User: The target is high-potential iron-sulfur protein isozyme 2 from Ectothiorhodospiraceae.

Target sequence: MERLSEDDPAAQALEYRHDASSVQHPAYEEGQTCLNCLLYTDASAQDWGPCSVFPGKLVSANGWCTAWVAR

Starting nanobody, numbered sequentially: EVQLVESGGGLVQPGGSLRLSCAASGFTSSINLMGWFRQAPGQEREFVALIITLFDTIDYSDSAKGRFTISRDNAKNTVYLQMNSLKPEDTGVYFCAALRFRSPAHPGEENVYWGQGTQVTVSS

The two are predicted to dock like this:
Amino acid sequence: MERLSEDDPAAQALEYRHDASSVQHPAYEEGQTCLNCLLYTDASAQDWGPCSVFPGKLVSANGWCTAWVAR
Amino acid sequence: EVQLVESGGGLVQPGGSLRLSCAASGFTSSINLMGWFRQAPGQEREFVALIITLFDTIDYSDSAKGRFTISRDNAKNTVYLQMNSLKPEDTGVYFCAALRFRSPAHPGEENVYWGQGTQVTVSS
Repeated sequence: MERLSEDDPAAQALEYRHDASSVQHPAYEEGQTCLNCLLYTDASAQDWGPCSVFPGKLVSANGWCTAWVAR
Repeated sequence: EVQLVESGGGLVQPGGSLRLSCAASGFTSSINLMGWFRQAPGQEREFVALIITLFDTIDYSDSAKGRFTISRDNAKNTVYLQMNSLKPEDTGVYFCAALRFRSPAHPGEENVYWGQGTQVTVSS
């Protein structure tokens, strides 16, 4: 399965970043990452895992997007 | 007040079908995502299906692919889950969820809402 690019149109629409520590979005709160997101569907995937808002792609477990919601 | 009301659960034999509905009300702005999660006794809540309005994007869990179909009626703020070829392992409480994307206008606000759940039991 292919890794999501930050330049992908869907990634840009949801302001996805591979590294949450680089996020400057006003709605971002420290500690939010794909790894602890409800929509990250494999909690054991520590590096790259599936995300239900980016079907067919792997996202960085340390990433973030505007769809983030606590597991 | 925001409310999500699930319906359509019940007892069905293996191989049977059920159609779940989730009606959303009380939202003052658009919902960006709606979806279904399920929870069996003693298990964590797991993803089943999701629909994103903005991109017409749909995703299913591996266990749901080919058997379940999610759809949405935007005029009624209602999402449906058609479940076919049901198996005993599909048994659980099915929760509807509605999400708003995180926004500068609502920083730190609750961005996910859950229904109370509807029981689906697949047993001989």

Expert: All structures and binding effects here are computed predictions, not measurements.

User: What do the binder mutations Asp59→Gln and Val112→Asp do?

Expert: Asp59 in CDR2 touches target Ser52 and Pro55, and Val112 in CDR3 touches target Val69. The pair is predicted to diminish binding. The binder shifts, with Gln59 hydrogen-bonding to the target's Ser52 and Leu38 backbone, while Asp112 has no stable partner. Losing the nonpolar contact may outweigh the new bonds.

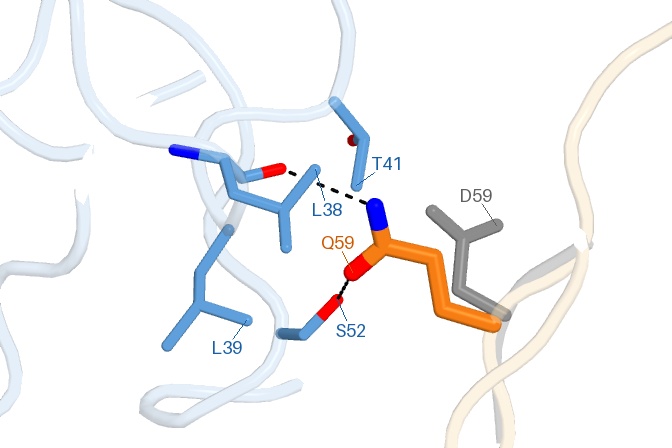
Asp59→Gln near target Leu38, Thr41 and Ser52, with the old binder overlaid on the new pose: old side chain gray, new orange, target residues blue. Dashes in these pictures mark polar contacts in a single prediction; the text follows the consensus of the predictions, so the two can differ.

User: What about Asn111→Gly?

Expert: Asn111 in CDR3 hydrogen-bonds to the backbone of target Trp68. Predicted binding is about unchanged, so the starting design stays. Glycine loses the bond and only grazes target Val69, a loss this design apparently tolerates.

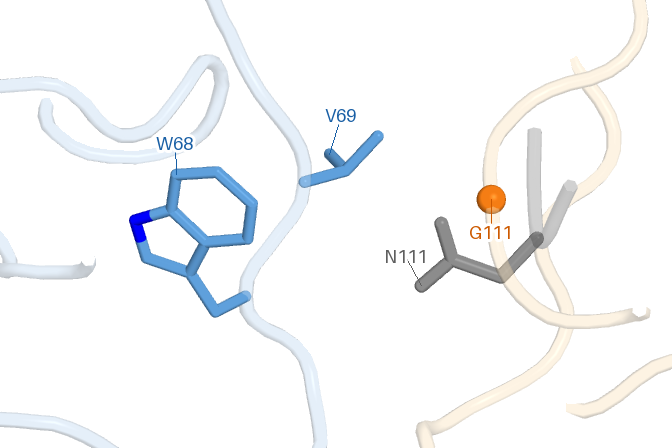
Asn111→Gly beside target Trp68 and Val69.

User: And Leu50→Ile, Asp59→Ile and Arg102→Val together?

Expert: In CDR2, Leu50 and Asp59 both touch target Ser52. Arg102 in CDR3 forms a salt bridge with target Glu29, bonds to the backbones of target Ala27 and Thr66, and lies against target Trp68. This set is predicted to diminish binding greatly. No reliable pose emerges, so blaming the lost arginine contacts is only a guess.

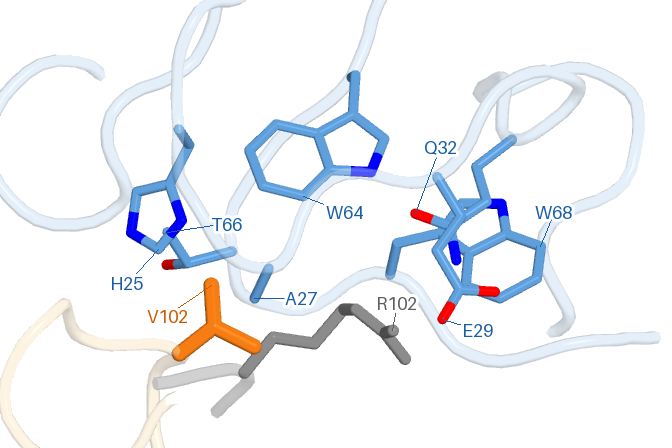
Arg102→Val with target Ala27, Glu29, Thr66 and Trp68.

User: How do Met34→Ile and Leu99→Ile fare?

Expert: Met34 in CDR1 has no stable target contact, while Leu99 in CDR3 rests on target Leu39 and Val69. The pair is predicted to boost binding and becomes the running best. The contacts stay the same and do not explain the gain, which could come from either mutation.

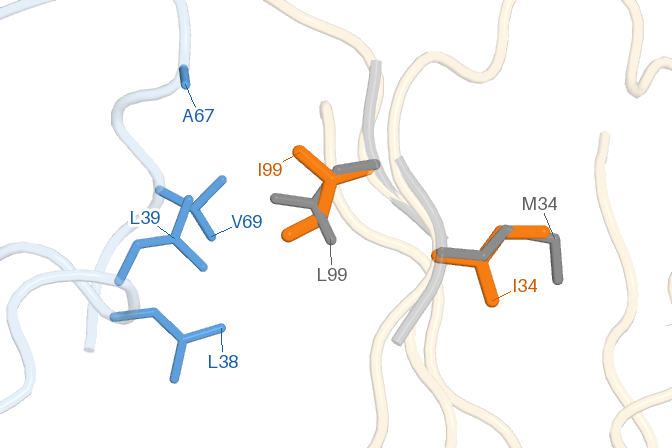
Leu99→Ile and Met34→Ile, with target Leu39 and Val69.

User: What happens with Asp59→Ile, Arg102→Ser and Pro104→Trp?

Expert: Asp59 touches target Ser52 and Pro55, Arg102 pairs with target Glu29, and Pro104 in CDR3 meets target His25 and Pro26. Binding is predicted to diminish sharply, and the binder cannot be placed reliably. Both designs combining Ile59 with loss of Arg102 behave this way, which casts suspicion on those changes without separating them.

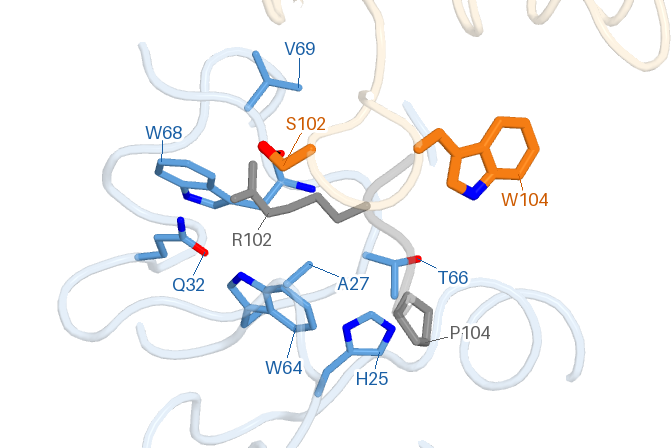
Arg102→Ser and Pro104→Trp near target His25, Ala27, Thr66 and Trp68.

User: What of Thr57→Ser, Ile99→Gln and His106→Tyr?

Expert: Thr57 in CDR2 touches target Pro55, Ile99 touches target Leu39 and Val69, and His106 in CDR3 has no stable partner. The prediction is greatly diminished binding. Gln99 trades its nonpolar partners for a bond to the backbone of target Ala67, neither Ser57 nor Tyr106 engages, and Asn111 loses its bond. A polar amide may suit the hydrophobic patch poorly, though its effect is not isolated.

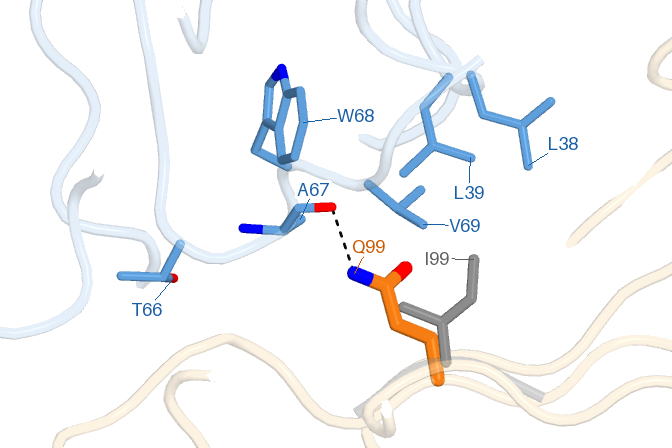
Ile99→Gln among target Leu39, Ala67 and Val69.

User: And Phe101→Leu?

Expert: Phe101 in CDR3 sits against target Leu14, Thr66 and Ala67. Leucine is predicted to boost binding and joins Ile34 and Ile99 in the running best. It touches the same residues, so perhaps a smaller, nonaromatic hydrophobic group fits them more easily.

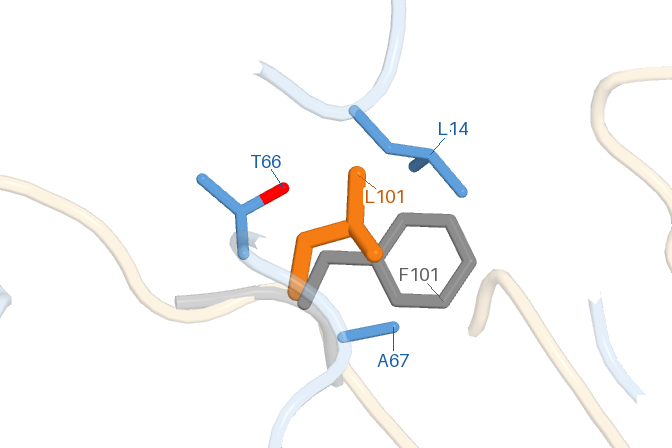
Phe101→Leu against target Leu14, Thr66 and Ala67.

User: What do Leu50→Asn and Asn111→Gly do together?

Expert: Leu50 touches target Ser52, and Asn111 bonds to target Trp68. Together the mutations are predicted to diminish binding. Asn50 hydrogen-bonds to the side chain and backbone of target Ser52, but this may not repay the bond lost with Gly111.

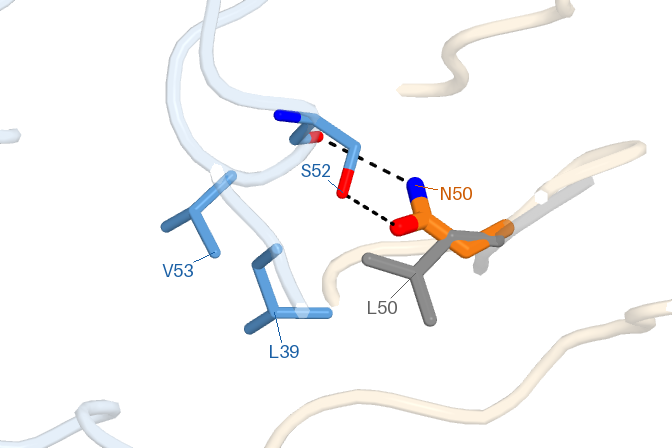
Leu50→Asn near target Leu39, Ser52 and Val53.

User: And Leu50→Asn alone?

Expert: Leu50 again starts against target Ser52. Predicted binding holds level, and the mutation is not kept. The same hydrogen bonds form, and binder Leu33 moves from target Val53 to target Leu39. The bonds may just offset the cost of taking an amide out of water.

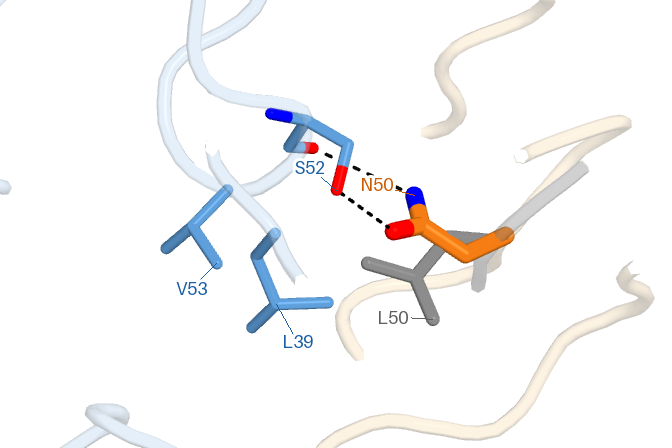
Leu50→Asn with target Leu39, Ser52 and Val53.

User: What about Asn111→Gly alone on this running best?

Expert: Asn111 still bonds to the backbone of target Trp68. This time its replacement is predicted to diminish binding. Gly111 only brushes target Val69, and binder Glu110 now lies near target Glu29. Since losing the bond is tolerated in the starting design, repulsion between these negative charges may be the difference.

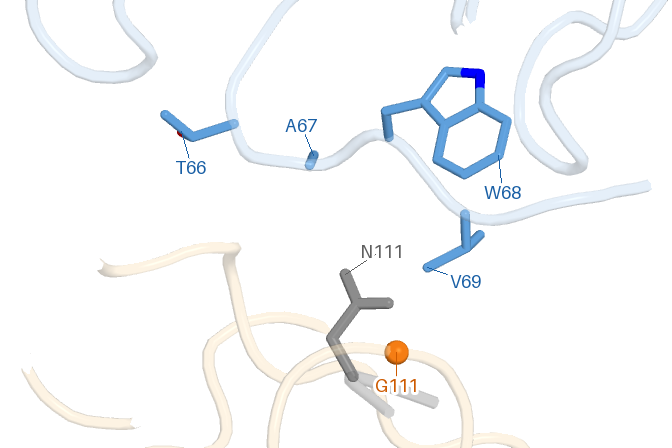
Asn111→Gly beside target Thr66, Ala67, Trp68 and Val69.

User: How do Leu50→Asn, Phe55→Glu and Asn111→Gly fare?

Expert: Leu50 and Asn111 meet target Ser52 and Trp68 respectively, while Phe55 in CDR2 covers target Ala10, Ala13 and Leu14. Binding is predicted to diminish severely, leaving no trustworthy pose. The drop is milder with only the other two mutations, suggesting that this nonpolar helical patch accepts a charge poorly.

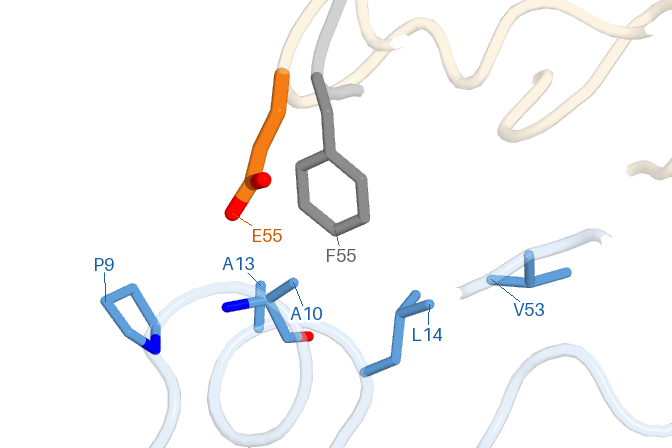
Phe55→Glu near target Ala10, Ala13 and Leu14.

User: And Phe55→Met with Asp59→Thr?

Expert: Phe55 covers that helical patch, and Asp59 touches target Ser52 and Pro55. Little change in binding is predicted, so the running best stays. Met55 keeps target Ala10 and Leu14, and Thr59 bonds to the backbone of target Ser52. Methionine probably preserves enough hydrophobic contact.

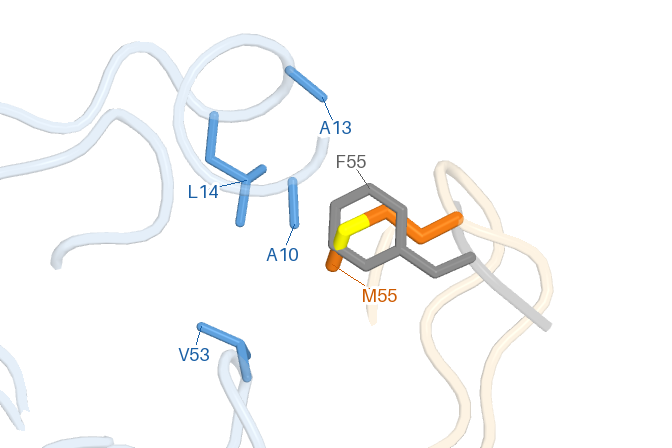
Phe55→Met against target Ala10, Ala13 and Leu14.

User: What does Ile52→Leu do?

Expert: Binder Ile52 in CDR2 rests on target Val53. The swap is predicted to diminish binding. Leucine loses that contact, and binder Phe55 loses target Ala10 and Leu14. Moving the side-chain branch seems to disturb neighboring packing too.

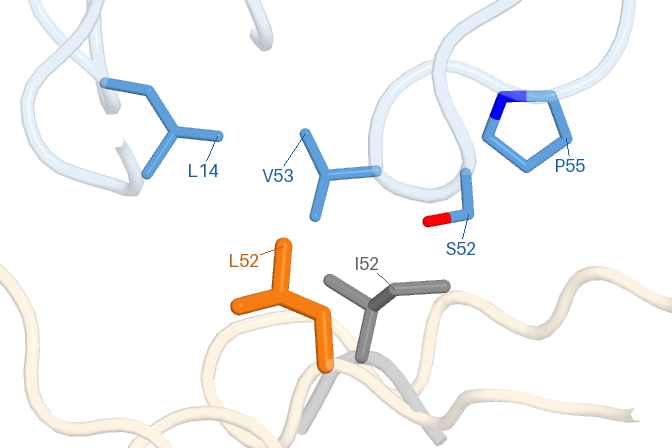
Ile52→Leu near target Leu14, Val53 and Pro55.

User: What about Leu33→Tyr, Phe55→Met and Ser103→Asp?

Expert: Leu33 in CDR1 touches target Val53, Phe55 covers the helical patch, and Ser103 in CDR3 grazes target Ala27. This design is predicted to diminish binding greatly. Tyr33 reaches target Val53 and Ala67, Asp103 stays peripheral, and Met55 has no stable contact. The bulky tyrosine may keep CDR2 off the helix, but no mutation can be singled out.

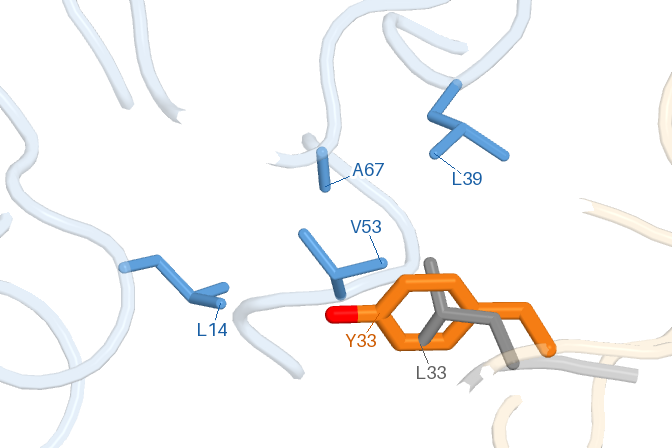
Leu33→Tyr among target Leu14, Leu39, Val53 and Ala67.

User: And Pro104→Thr with Pro107→Ala?

Expert: In CDR3, Pro104 touches target His25 and Pro26, while Pro107 skims target Pro26, Ala27 and Glu29. Binding is predicted to stay about the same, and neither mutation is kept. Thr104 retains target Pro26 and Ala107 disengages, suggesting that neither proline is essential.

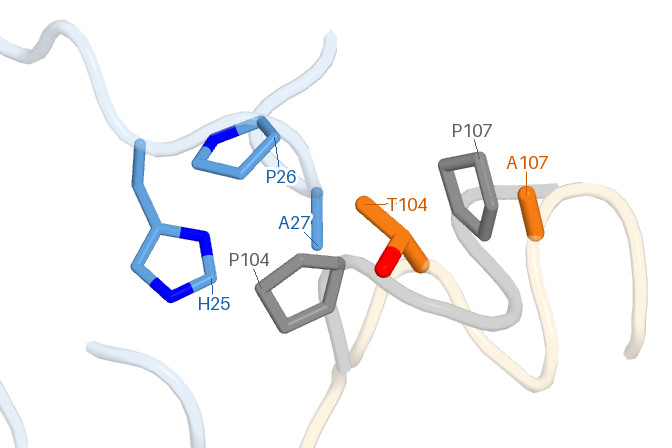
Pro104→Thr and Pro107→Ala near target His25, Pro26 and Ala27.

User: What do Leu50→Asn, Ser103→Val and Pro107→Asn do?

Expert: Leu50 touches target Ser52, while Ser103 and Pro107 skim the loop around target Ala27. The combination is predicted to boost binding and becomes the running best. Asn50 bonds to target Ser52, Val103 grazes target Thr66, and Asn107 has no stable partner. Binder Leu33 moves to target Leu39, Leu101 gains target Val53 and a backbone hydrogen bond to target Thr66, and Arg102 loses its bond to target Ala27. Since Asn50 alone is neutral, the CDR3 mutations probably contribute, perhaps by reseating the loop.

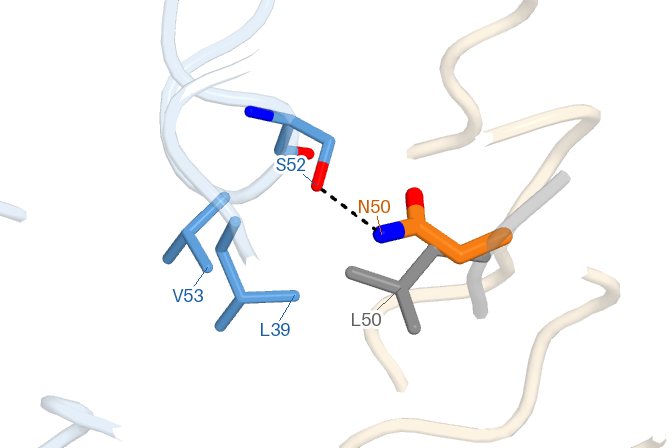
Leu50→Asn beside target Leu39, Ser52 and Val53.

User: And Leu33→Asn?

Expert: Leu33 now rests on target Leu39. Asparagine is predicted to diminish binding sharply. It only brushes target Leu39 and Val53, while Leu101 loses target Val53 and Pro104 loses target His25 and Ala27. The leucine probably supports a hydrophobic cluster that also positions CDR3.

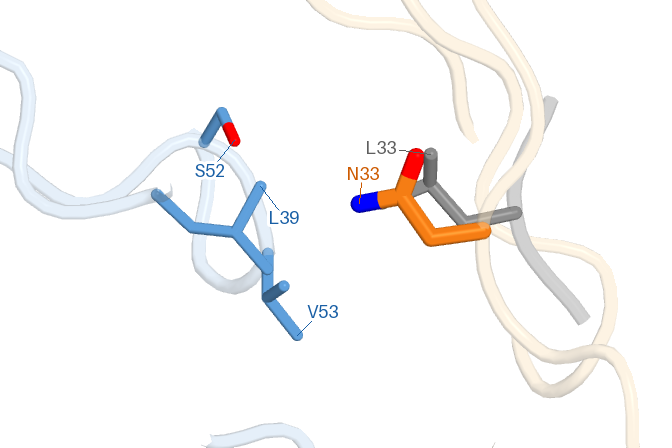
Leu33→Asn near target Leu39, Ser52 and Val53.

User: Which design is best overall, and what does this target want?

Expert: The best carries Met34→Ile, Leu50→Asn, Leu99→Ile, Phe101→Leu, Ser103→Val and Pro107→Asn, which together are predicted to boost binding greatly over the start.

Its sequence: EVQLVESGGGLVQPGGSLRLSCAASGFTSSINLIGWFRQAPGQEREFVANIITLFDTIDYSDSAKGRFTISRDNAKNTVYLQMNSLKPEDTGVYFCAAIRLRVPAHNGEENVYWGQGTQVTVSS

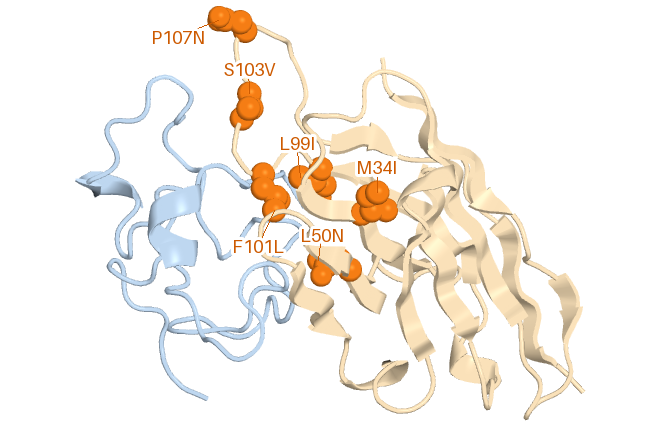
The final complex, target pale blue and binder pale orange, with mutated side chains as orange spheres.

The predictions favor a closely fitted hydrophobic center: Leu33 on target Leu39, Ile52 on target Val53, Ile99 on target Leu39 and Val69, and Leu101 on target Leu14, Val53 and Ala67. Binder position 55 suits a large nonpolar side chain against the helix. Framework Phe37 and Trp114 cover target Leu38, though neither is varied.

Around that center, the predictions favor keeping Asn111 bonded to the backbone of target Trp68, and accept Asn50 at target Ser52, although extra hydrogen bonds alone bring no predicted gain. Binder positions 104 and 107 appear more tolerant. Keeping Arg102 is prudent but uncertain, since it is never mutated alone and touches only target Leu14 in the final model. The changes to avoid are asparagine at binder position 33, leucine at 52, glycine at 111 and, on the evidence of combined mutations, a bulky ring at 33 or polar and charged side chains at 55, 99 and 112.